A Nanobody Against an Rrf2 Family Transcriptional Regulator: The Interface, Mutation by Mutation

The target was an Rrf2 family transcriptional regulator from Bacillaceae, and the chain shown may be only one domain of it. The binder was a nanobody. All structures and all effects on binding described here came from a structure prediction model; none was measured in a laboratory.

Target sequence: MKISNRFTIAVHILSLINVRSDHLTSQQIANSVNINAGYIRQISGLLKKAELIGIKRGSGGAYLLKAPTSISLYDVYKAVDVVMEGELFHWHEDP

Starting nanobody: QVQLQESGGGLVAAGGSLRLSCAASGNIDDIVAVGWYRQAPGKERELVASILGEDFPKYADSVKGRFTISRDNAKNTVYLAMASLKPEDTAVYYCAALTLSNRLSALDDPDLWQYWGQGTQVTVSS

Here is the predicted structure of the unmutated complex.
Amino acid sequence: MKISNRFTIAVHILSLINVRSDHLTSQQIANSVNINAGYIRQISGLLKKAELIGIKRGSGGAYLLKAPTSISLYDVYKAVDVVMEGELFHWHEDP
Amino acid sequence: QVQLQESGGGLVAAGGSLRLSCAASGNIDDIVAVGWYRQAPGKERELVASILGEDFPKYADSVKGRFTISRDNAKNTVYLAMASLKPEDTAVYYCAALTLSNRLSALDDPDLWQYWGQGTQVTVSS
Repeated sequence: MKISNRFTIAVHILSLINVRSDHLTSQQIANSVNINAGYIRQISGLLKKAELIGIKRGSGGAYLLKAPTSISLYDVYKAVDVVMEGELFHWHEDP
Repeated sequence: QVQLQESGGGLVAAGGSLRLSCAASGNIDDIVAVGWYRQAPGKERELVASILGEDFPKYADSVKGRFTISRDNAKNTVYLAMASLKPEDTAVYYCAALTLSNRLSALDDPDLWQYWGQGTQVTVSS
């Protein structure tokens, strides 16, 4: 299965949060990676749901919940592999 | 398991151009990023350029504006187009890959990249 654009952006978000000691807002991340802030908020929400990041109340800034050595790239892949209707054409039970 | 094979190196005059190729085979669907590293005699290996997915290239300051990394998914190949070459660019150039099995920390640490090609020599003469 090919790595999705969503996954690639998620990895970039996590890397940026890790390099910056500050809590980063979705707009700050969007400006840095030149991606729409709404899309950044969507992906950050998935990362938060997967407990990879936290978001500071009030400021909206994101921070890592785990050390980068404890986050596998597969964990990130799973976090953003939402039930968006990716095709499952390769079902083994097909005739 | 990923196998990488570089090609396209050689001898070129200063100011000239080369394009390096990195052909990937094996479990290539798990590749997250591909990078080009170089090592000159007596020096440590350094990042030249990398590409995360298809859309996020990164360049060393020393090559910015002169080198372009790109990806051809149909051929499973990553390219490094090198223009305005200088004698300082003389090195063995290696292709390397990160996969889903790597940790996030590996993105910033070339010593943690698991898959490497054999290297291709680039020599830039004055």

In the starting model, the nanobody lay across two helical stretches of the target and the loop residues beside them. Its CDR3 did most of the work. Binder Leu100 packed on target Ile3, Phe7, Leu73, Tyr74 and Tyr77, while binder Leu104 sat among target Leu14, Pro68 and Ile71. The backbones of binder Leu100, Asn102, Leu104 and Ser105 hydrogen-bonded to the target's backbone between Pro68 and Tyr74. Binder Arg103 and Ser105 added packing around target Thr69. From CDR2, binder Leu52 and Phe56 covered target Thr8, Val11 and His12, and from CDR1, binder Val32 touched target Phe7 and Leu73. The surface was thus largely greasy, edged with a few polar groups.

1. The first variant combined L52Y + N102Y, one mutation in CDR2 and one in CDR3. It was predicted to bind far more weakly, so the parent sequence stayed as it was. Leu52 had packed on target Thr8, Val11 and His12, and the backbone of Asn102 had bonded to that of target Leu73. The model could not place the variant with confidence, so its new contacts cannot be read. Two bulky aromatic rings may have been hard to fit together, but the pair does not show which one mattered.

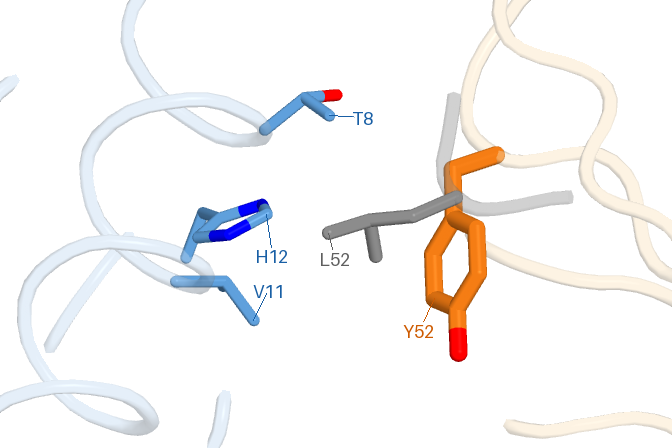
Close-up of L52Y, with the old side chain in gray, the new one in orange and target residues Thr8, Val11 and His12 in blue. Only one of the repeated predictions is pictured each time, with dashes for its possible hydrogen bonds; the description keeps to bonds found in a majority of the models.

2. Next came T99Y + L104S, both in CDR3. Predicted binding was again far weaker, and the parent sequence was kept. Thr99 had only grazed target Leu73, whereas Leu104 had packed on target Leu14, Pro68 and Ile71 and made backbone hydrogen bonds with the last two. No trustworthy placement emerged for the variant. Serine is small and polar, so it probably could not replace leucine's greasy contacts, though the larger tyrosine nearby may also have contributed.

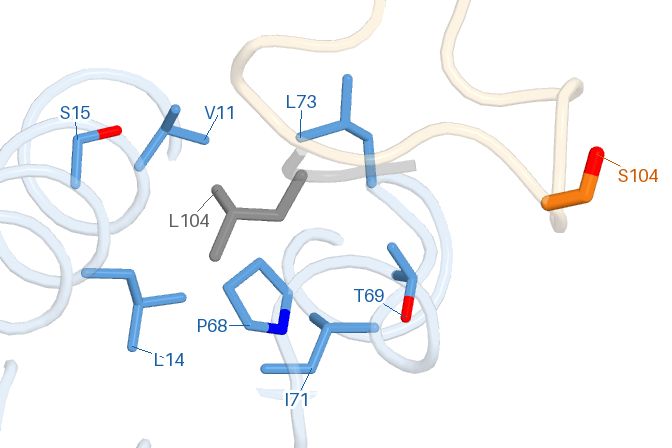
Close-up of L104S, with the variant laid onto the earlier design's pose and target residues Val11, Leu14, Ser15, Pro68, Thr69, Ile71 and Leu73 drawn.

3. N102P was tested alone, in the middle of CDR3. The model expected far weaker binding, and the parent sequence did not change. Asn102 had contributed a backbone hydrogen bond with target Leu73 rather than side-chain packing. With proline there, the complex had no reliable pose. Proline lacks the backbone N–H of other residues and stiffens the chain, so it may have disturbed the bond, the loop's shape or both.

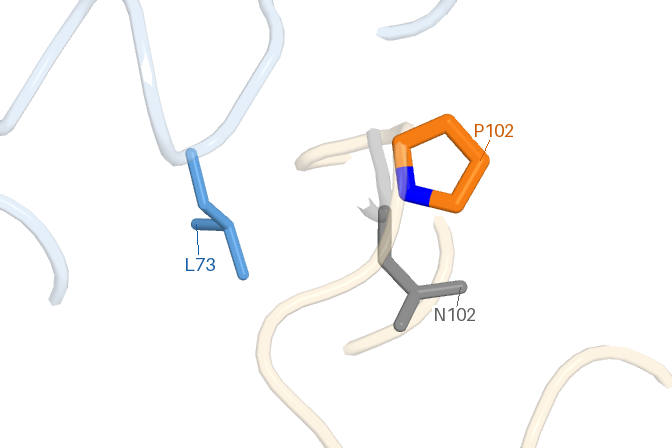
Close-up of N102P, with target residue Leu73 drawn.

4. L104S was then tried without a partner. Its computed binding was far weaker than that of the parent sequence, which stayed in place. The nanobody settled in a different pose, and Ser104 held no steady contact with the target, where Leu104 had packed on target Leu14, Pro68 and Ile71. Because this was the only mutation, the loss can be assigned to it. The likely reason is that a short polar side chain gave up the greasy packing that helped hold CDR3 in position.

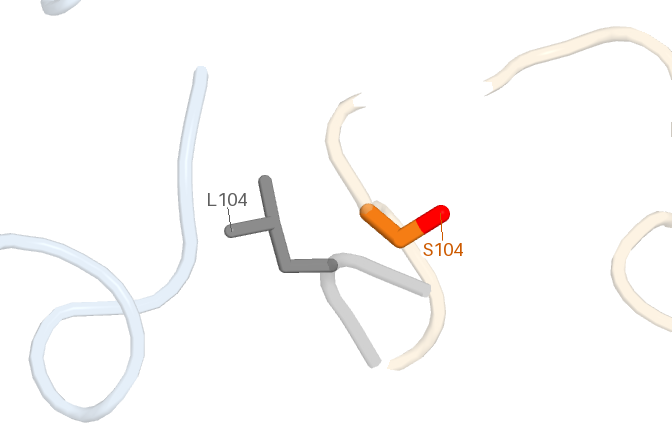
Close-up of L104S, with the old binder laid onto the new pose and no target residue close enough to be drawn.

5. R103T, also in CDR3, replaced a long, positively charged side chain with a short, neutral one. Predicted binding was essentially unchanged, and the parent sequence was retained. Arg103 had packed on target Thr69 and Ser72; Thr103 packed on target Thr69 and Ile71. Elsewhere, binder Val32 exchanged target Leu73 for target Ile3. The positive charge therefore seemed dispensable here, perhaps because the neighboring target residues carry no charge of their own.

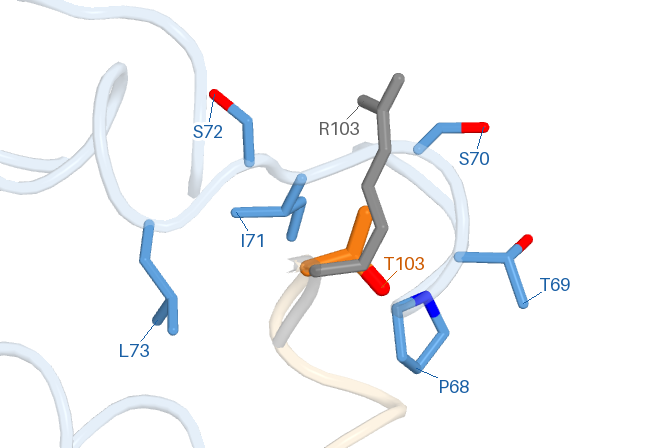
Close-up of R103T, with target residues Pro68, Thr69, Ser70, Ile71, Ser72 and Leu73 drawn.

6. This variant brought together A33V + D55S + N102S + R103K, spanning all three CDRs. It was predicted to bind more tightly and became the new parent sequence. Position 33 made no steady contact before or after. Asp55 had barely reached target Asn5, and Ser55 did not hold even that. Ser102 preserved the backbone hydrogen bond with target Leu73, and Lys103 kept the packing on target Thr69 and Ser72. Binder Leu100 lost its packing on target Leu73. The contacts do not account for the gain, and the four mutations cannot be separated.

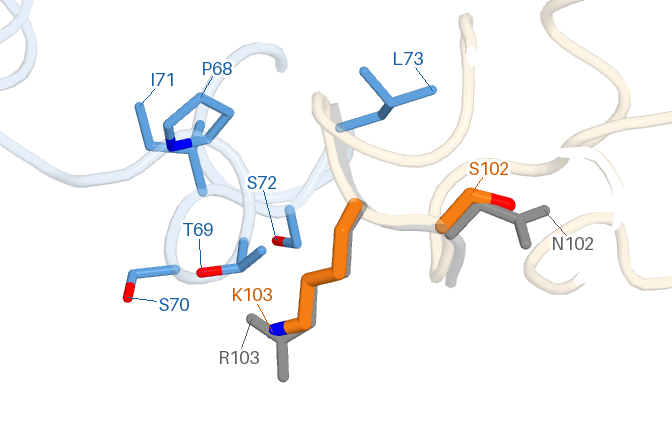
Close-up of R103K and N102S, with target residues Pro68, Thr69, Ser70, Ile71, Ser72 and Leu73 drawn.

7. E54A + P57I changed two CDR2 residues that had no steady contact with the target. The result was tighter predicted binding, and both mutations were carried forward in a new parent sequence. Neither new side chain touched the target steadily either. Nearby, binder Leu52 no longer packed on target His12, and binder Phe56 left target Thr8 and Ile9. Fewer listed contacts accompanied a better prediction, so the benefit remains unexplained; an indirect effect on CDR2 is possible.

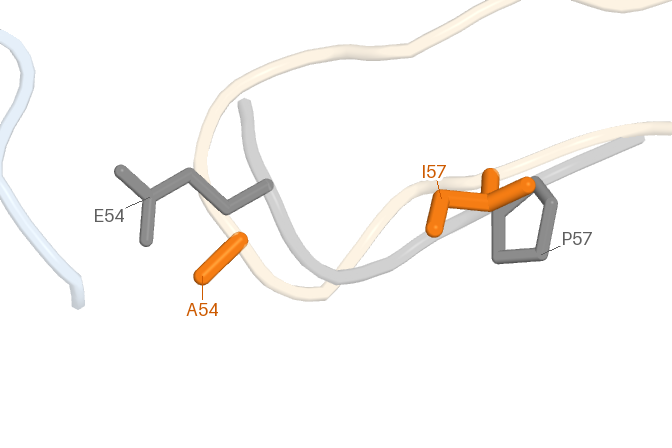
Close-up of E54A and P57I, with no target residue close enough to be drawn.

8. The following variant carried L52Y + S55L + F56Y in CDR2 and D108I in CDR3. Its predicted binding was far weaker, leaving the parent sequence untouched. Individually, the new residues looked well occupied: Tyr52 kept target Thr8 and Val11, Leu55 reached target Asn5, Ile108 packed on target Val19, and Tyr56 packed on target Thr8 and His12 with a hydrogen bond to His12. Yet Phe56 had covered target Val11 and Ser15 as well, the whole pose shifted, and binder Leu100 lost target Phe7. The added bulk may have pushed the nanobody out of its better seat, but no single mutation can be blamed.

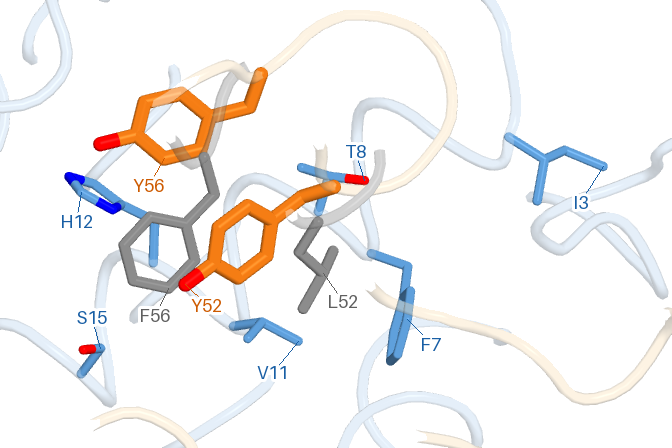
Close-up of F56Y and L52Y, with target residues Ile3, Phe7, Thr8, Val11, His12 and Ser15 drawn.

9. I31F + V32D in CDR1 were joined by F56Y in CDR2 and L104R in CDR3. Far weaker binding was predicted, and the parent sequence remained. Ile31 had only brushed target Ile3, but Val32 had packed on target Phe7, Phe56 on target Val11, His12 and Ser15, and Leu104 on target Leu14, Pro68 and Ile71. The model gave no dependable pose. Asp32 and Arg104 both put charge where greasy side chains had met greasy neighbors, a plausible cause, although the mutations were not tested separately.

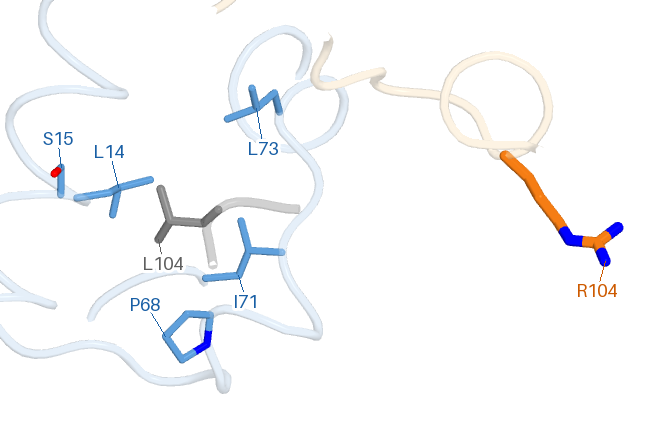
Close-up of L104R, with the variant laid onto the earlier design's pose and target residues Leu14, Ser15, Pro68, Ile71 and Leu73 drawn.

10. V33I + G53M + F56Y + L100M mostly exchanged one greasy or aromatic side chain for another. The variant was predicted to bind more weakly, though the drop was not among the largest, and the parent sequence stood. Ile33 made no steady contact, like Val33 before it. Met53 gained packing on target Phe7. Tyr56 kept target His12 but exchanged Val11 and Ser15 for Thr8. Met100 kept both backbone hydrogen bonds, with target Leu73 and Tyr74, but lost its packing on target Met1 and Leu73 while gaining Tyr77. Those lost greasy contacts may have outweighed the new ones.

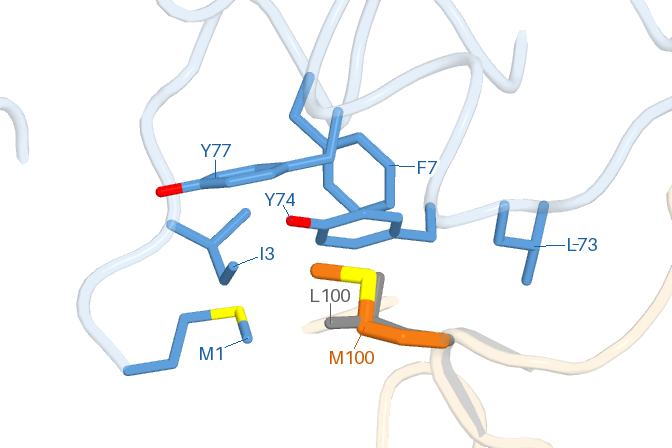
Close-up of L100M, with target residues Met1, Ile3, Phe7, Leu73, Tyr74 and Tyr77 drawn.

11. L104S returned, now on the improved parent sequence. Predicted binding was once more far weaker, and the mutation was not kept. This time Ser104 stayed at the interface: its side chain hydrogen-bonded to the backbone of target Pro68 and Ile71, and its own backbone kept the bond with Ile71. The packing on target Leu14, Pro68 and Ile71 was gone, however, and binder Leu100, Lys103 and Ser105 each lost a contact. The new polar bonds apparently did not repay the lost greasy packing.

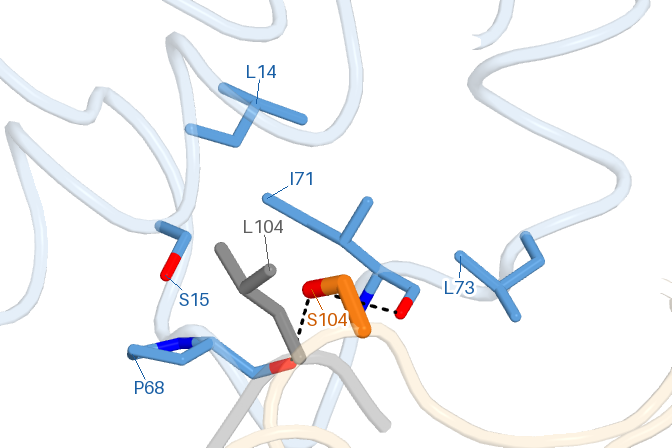
Close-up of L104S, with target residues Leu14, Ser15, Pro68, Ile71 and Leu73 drawn.

12. L52F + S55K in CDR2 were combined with L100I + L104M in CDR3. The computed result was far weaker binding, and the parent sequence held. On contacts alone this is surprising. Phe52 added target Phe7 to Thr8 and Val11, and Met104 kept both backbone hydrogen bonds while reaching more target residues than Leu104 had. Against that, Ile100 lost target Met1 and Phe7 and the backbone bond with Leu73, and binder Val32 lost Phe7. The contacts do not settle which mutation did the harm.

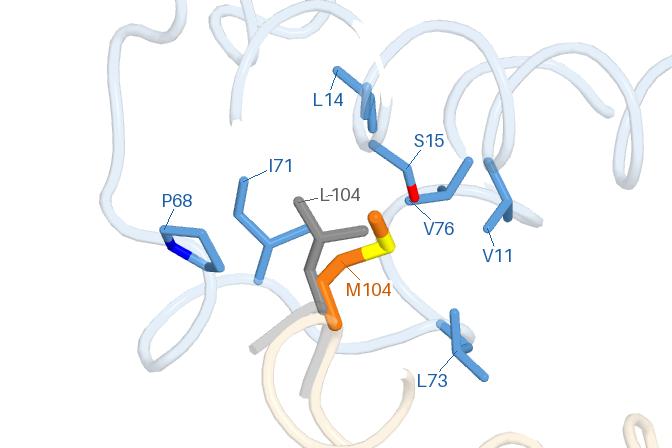
Close-up of L104M, with target residues Val11, Leu14, Ser15, Pro68, Ile71, Leu73 and Val76 drawn.

13. D29S + V32F in CDR1 came with S55D in CDR2 and K103G in CDR3. This variant was predicted to bind far more weakly, and nothing was carried forward. Phe32 moved from target Phe7 to target Leu73, Tyr74 and Tyr77, while Gly103 merely grazed the area where Lys103 had packed on target Thr69 and Ser72. The pose shifted. Binder Leu100 and Ser105 each lost a backbone hydrogen bond, and Leu104 lost its packing on Pro68. The larger ring at position 32 may have displaced CDR3, but glycine's missing side chain is an equally possible cause.

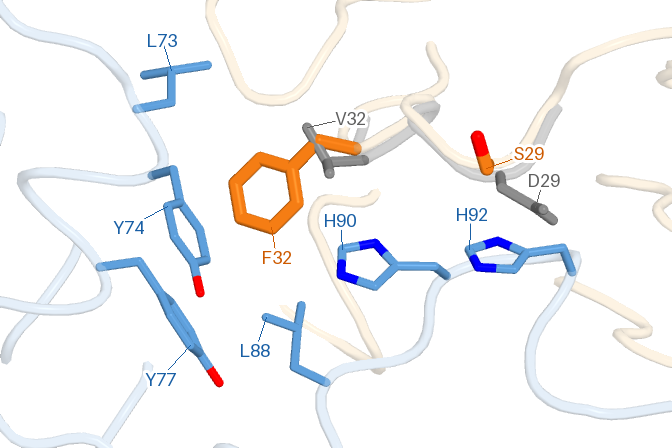
Close-up of V32F and D29S, with the old binder laid onto the new pose and target residues Leu73, Tyr74, Tyr77, Leu88, His90 and His92 drawn.

14. L100I appeared alone, exchanging one greasy side chain for another of the same size but different shape. It was predicted to bind more tightly and became the new parent sequence. Leu100 had packed on target Met1, Phe7, Leu73 and Tyr74, with backbone hydrogen bonds to the last two. Ile100 kept the packing on Leu73 and Tyr74 but only the bond with Tyr74. The credit belongs to this mutation, yet the shorter contact list does not explain it.

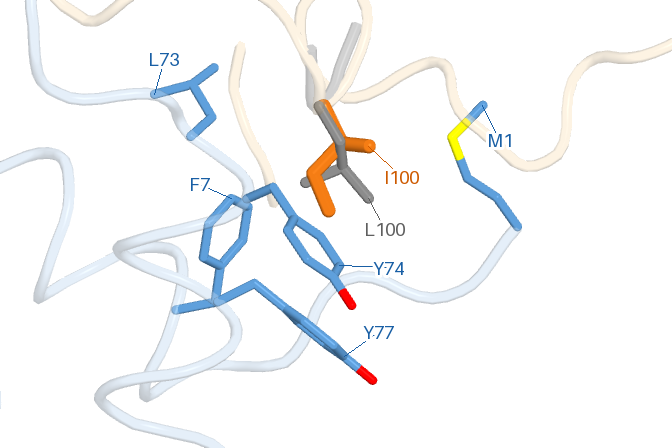
Close-up of L100I, with target residues Met1, Phe7, Leu73, Tyr74 and Tyr77 drawn.

15. L52H in CDR2 was joined by S101A + S102Y + S105E in CDR3. Predicted binding fell far below that of the parent sequence, which was kept. Leu52 had packed on target Phe7, Thr8 and Val11; Ser102 and Ser105 had made backbone hydrogen bonds with target Leu73 and Pro68, and Ser105 also packed on Pro68 and Thr69. Ser101 had only skimmed Ser72. No credible pose was found. Larger or more polar side chains may have suited these snug positions poorly, but the four effects are tangled.

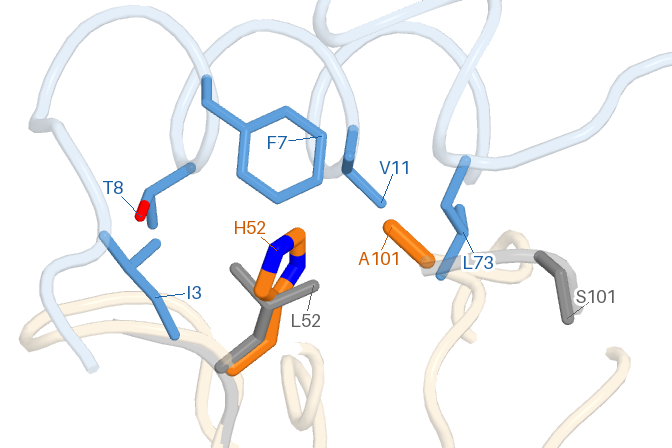
Close-up of L52H and S101A, with the variant laid onto the earlier design's pose and target residues Ile3, Phe7, Thr8, Val11 and Leu73 drawn.

16. The last variant paired G53P in CDR2 with I100T in CDR3. It was predicted to bind far more weakly, so the parent sequence stood. Pro53 packed on target Ile3, which Gly53 had barely met. Thr100 made backbone hydrogen bonds with both target Leu73 and Tyr74, but its side chain packed on Met1 instead of those two residues. Binder Phe56 also lost target Val11 and Ser15. Threonine's polarity may have suited this greasy site less well than isoleucine, although the proline could share the blame.

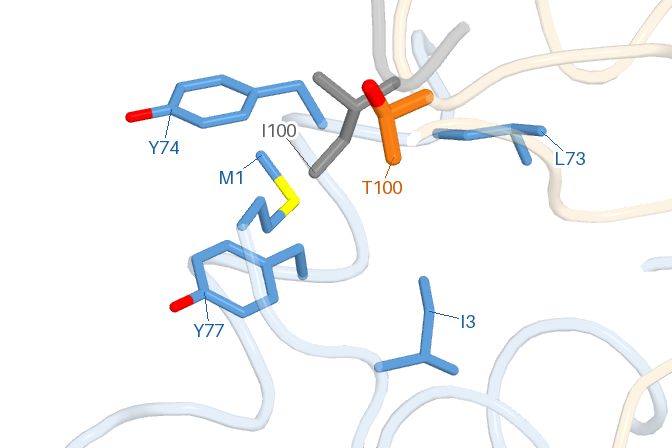
Close-up of I100T, with target residues Met1, Ile3, Leu73, Tyr74 and Tyr77 drawn.

The best design overall was therefore the parent sequence left by L100I. It combined A33V + E54A + D55S + P57I + L100I + N102S + R103K and was predicted to bind far more tightly than the starting nanobody. Whether it binds in reality is unknown.

Final nanobody: QVQLQESGGGLVAAGGSLRLSCAASGNIDDIVVVGWYRQAPGKERELVASILGASFIKYADSVKGRFTISRDNAKNTVYLAMASLKPEDTAVYYCAALTISSKLSALDDPDLWQYWGQGTQVTVSS

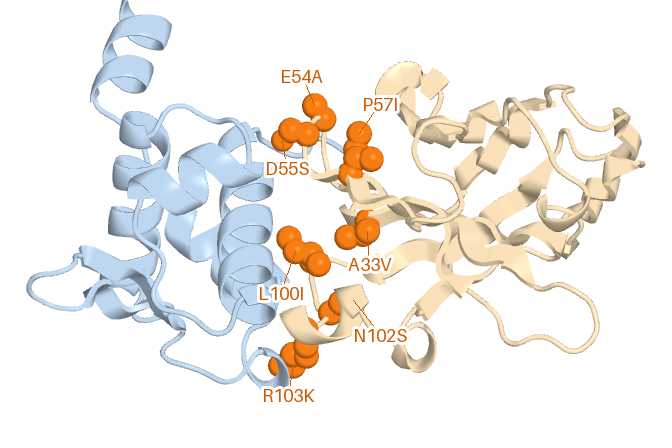
The whole final complex, with the target in pale blue, the binder in pale orange and the side chains that differ from the start shown as orange spheres.

For this target, the predictions favor a greasy CDR3 anchored by backbone hydrogen bonds. Binder position 104 is the clearest case: leucine fits among target Leu14, Pro68 and Ile71, and serine alone was heavily penalized on two different parent sequences. Arginine and methionine there appeared only in losing combinations. At position 100, isoleucine is favored over leucine beside target Leu73 and Tyr74; methionine and threonine fared poorly, though always in company.

Position 102 seems to want a small residue that preserves the backbone bond with target Leu73. Proline failed there alone, and tyrosine failed in two combinations. Position 103 is more forgiving: arginine and threonine were predicted to be equivalent, and lysine arrived within a winning group. Serine at 105 is worth keeping for its contacts with target Pro68 and Thr69, although its only replacement, glutamate, was never isolated.

Around target Phe7, Val11 and His12, the safest choices are Val32, Leu52 and Phe56. Their replacements all came in losing combinations, so the case for them is suggestive rather than proven. The predictions also favor the changes at 33, 54, 55 and 57 as introduced, for reasons the contacts do not reveal. Above all, they advise against trading greasy packing for polar bonds at position 104, and against judging a variant by how many contacts it gains.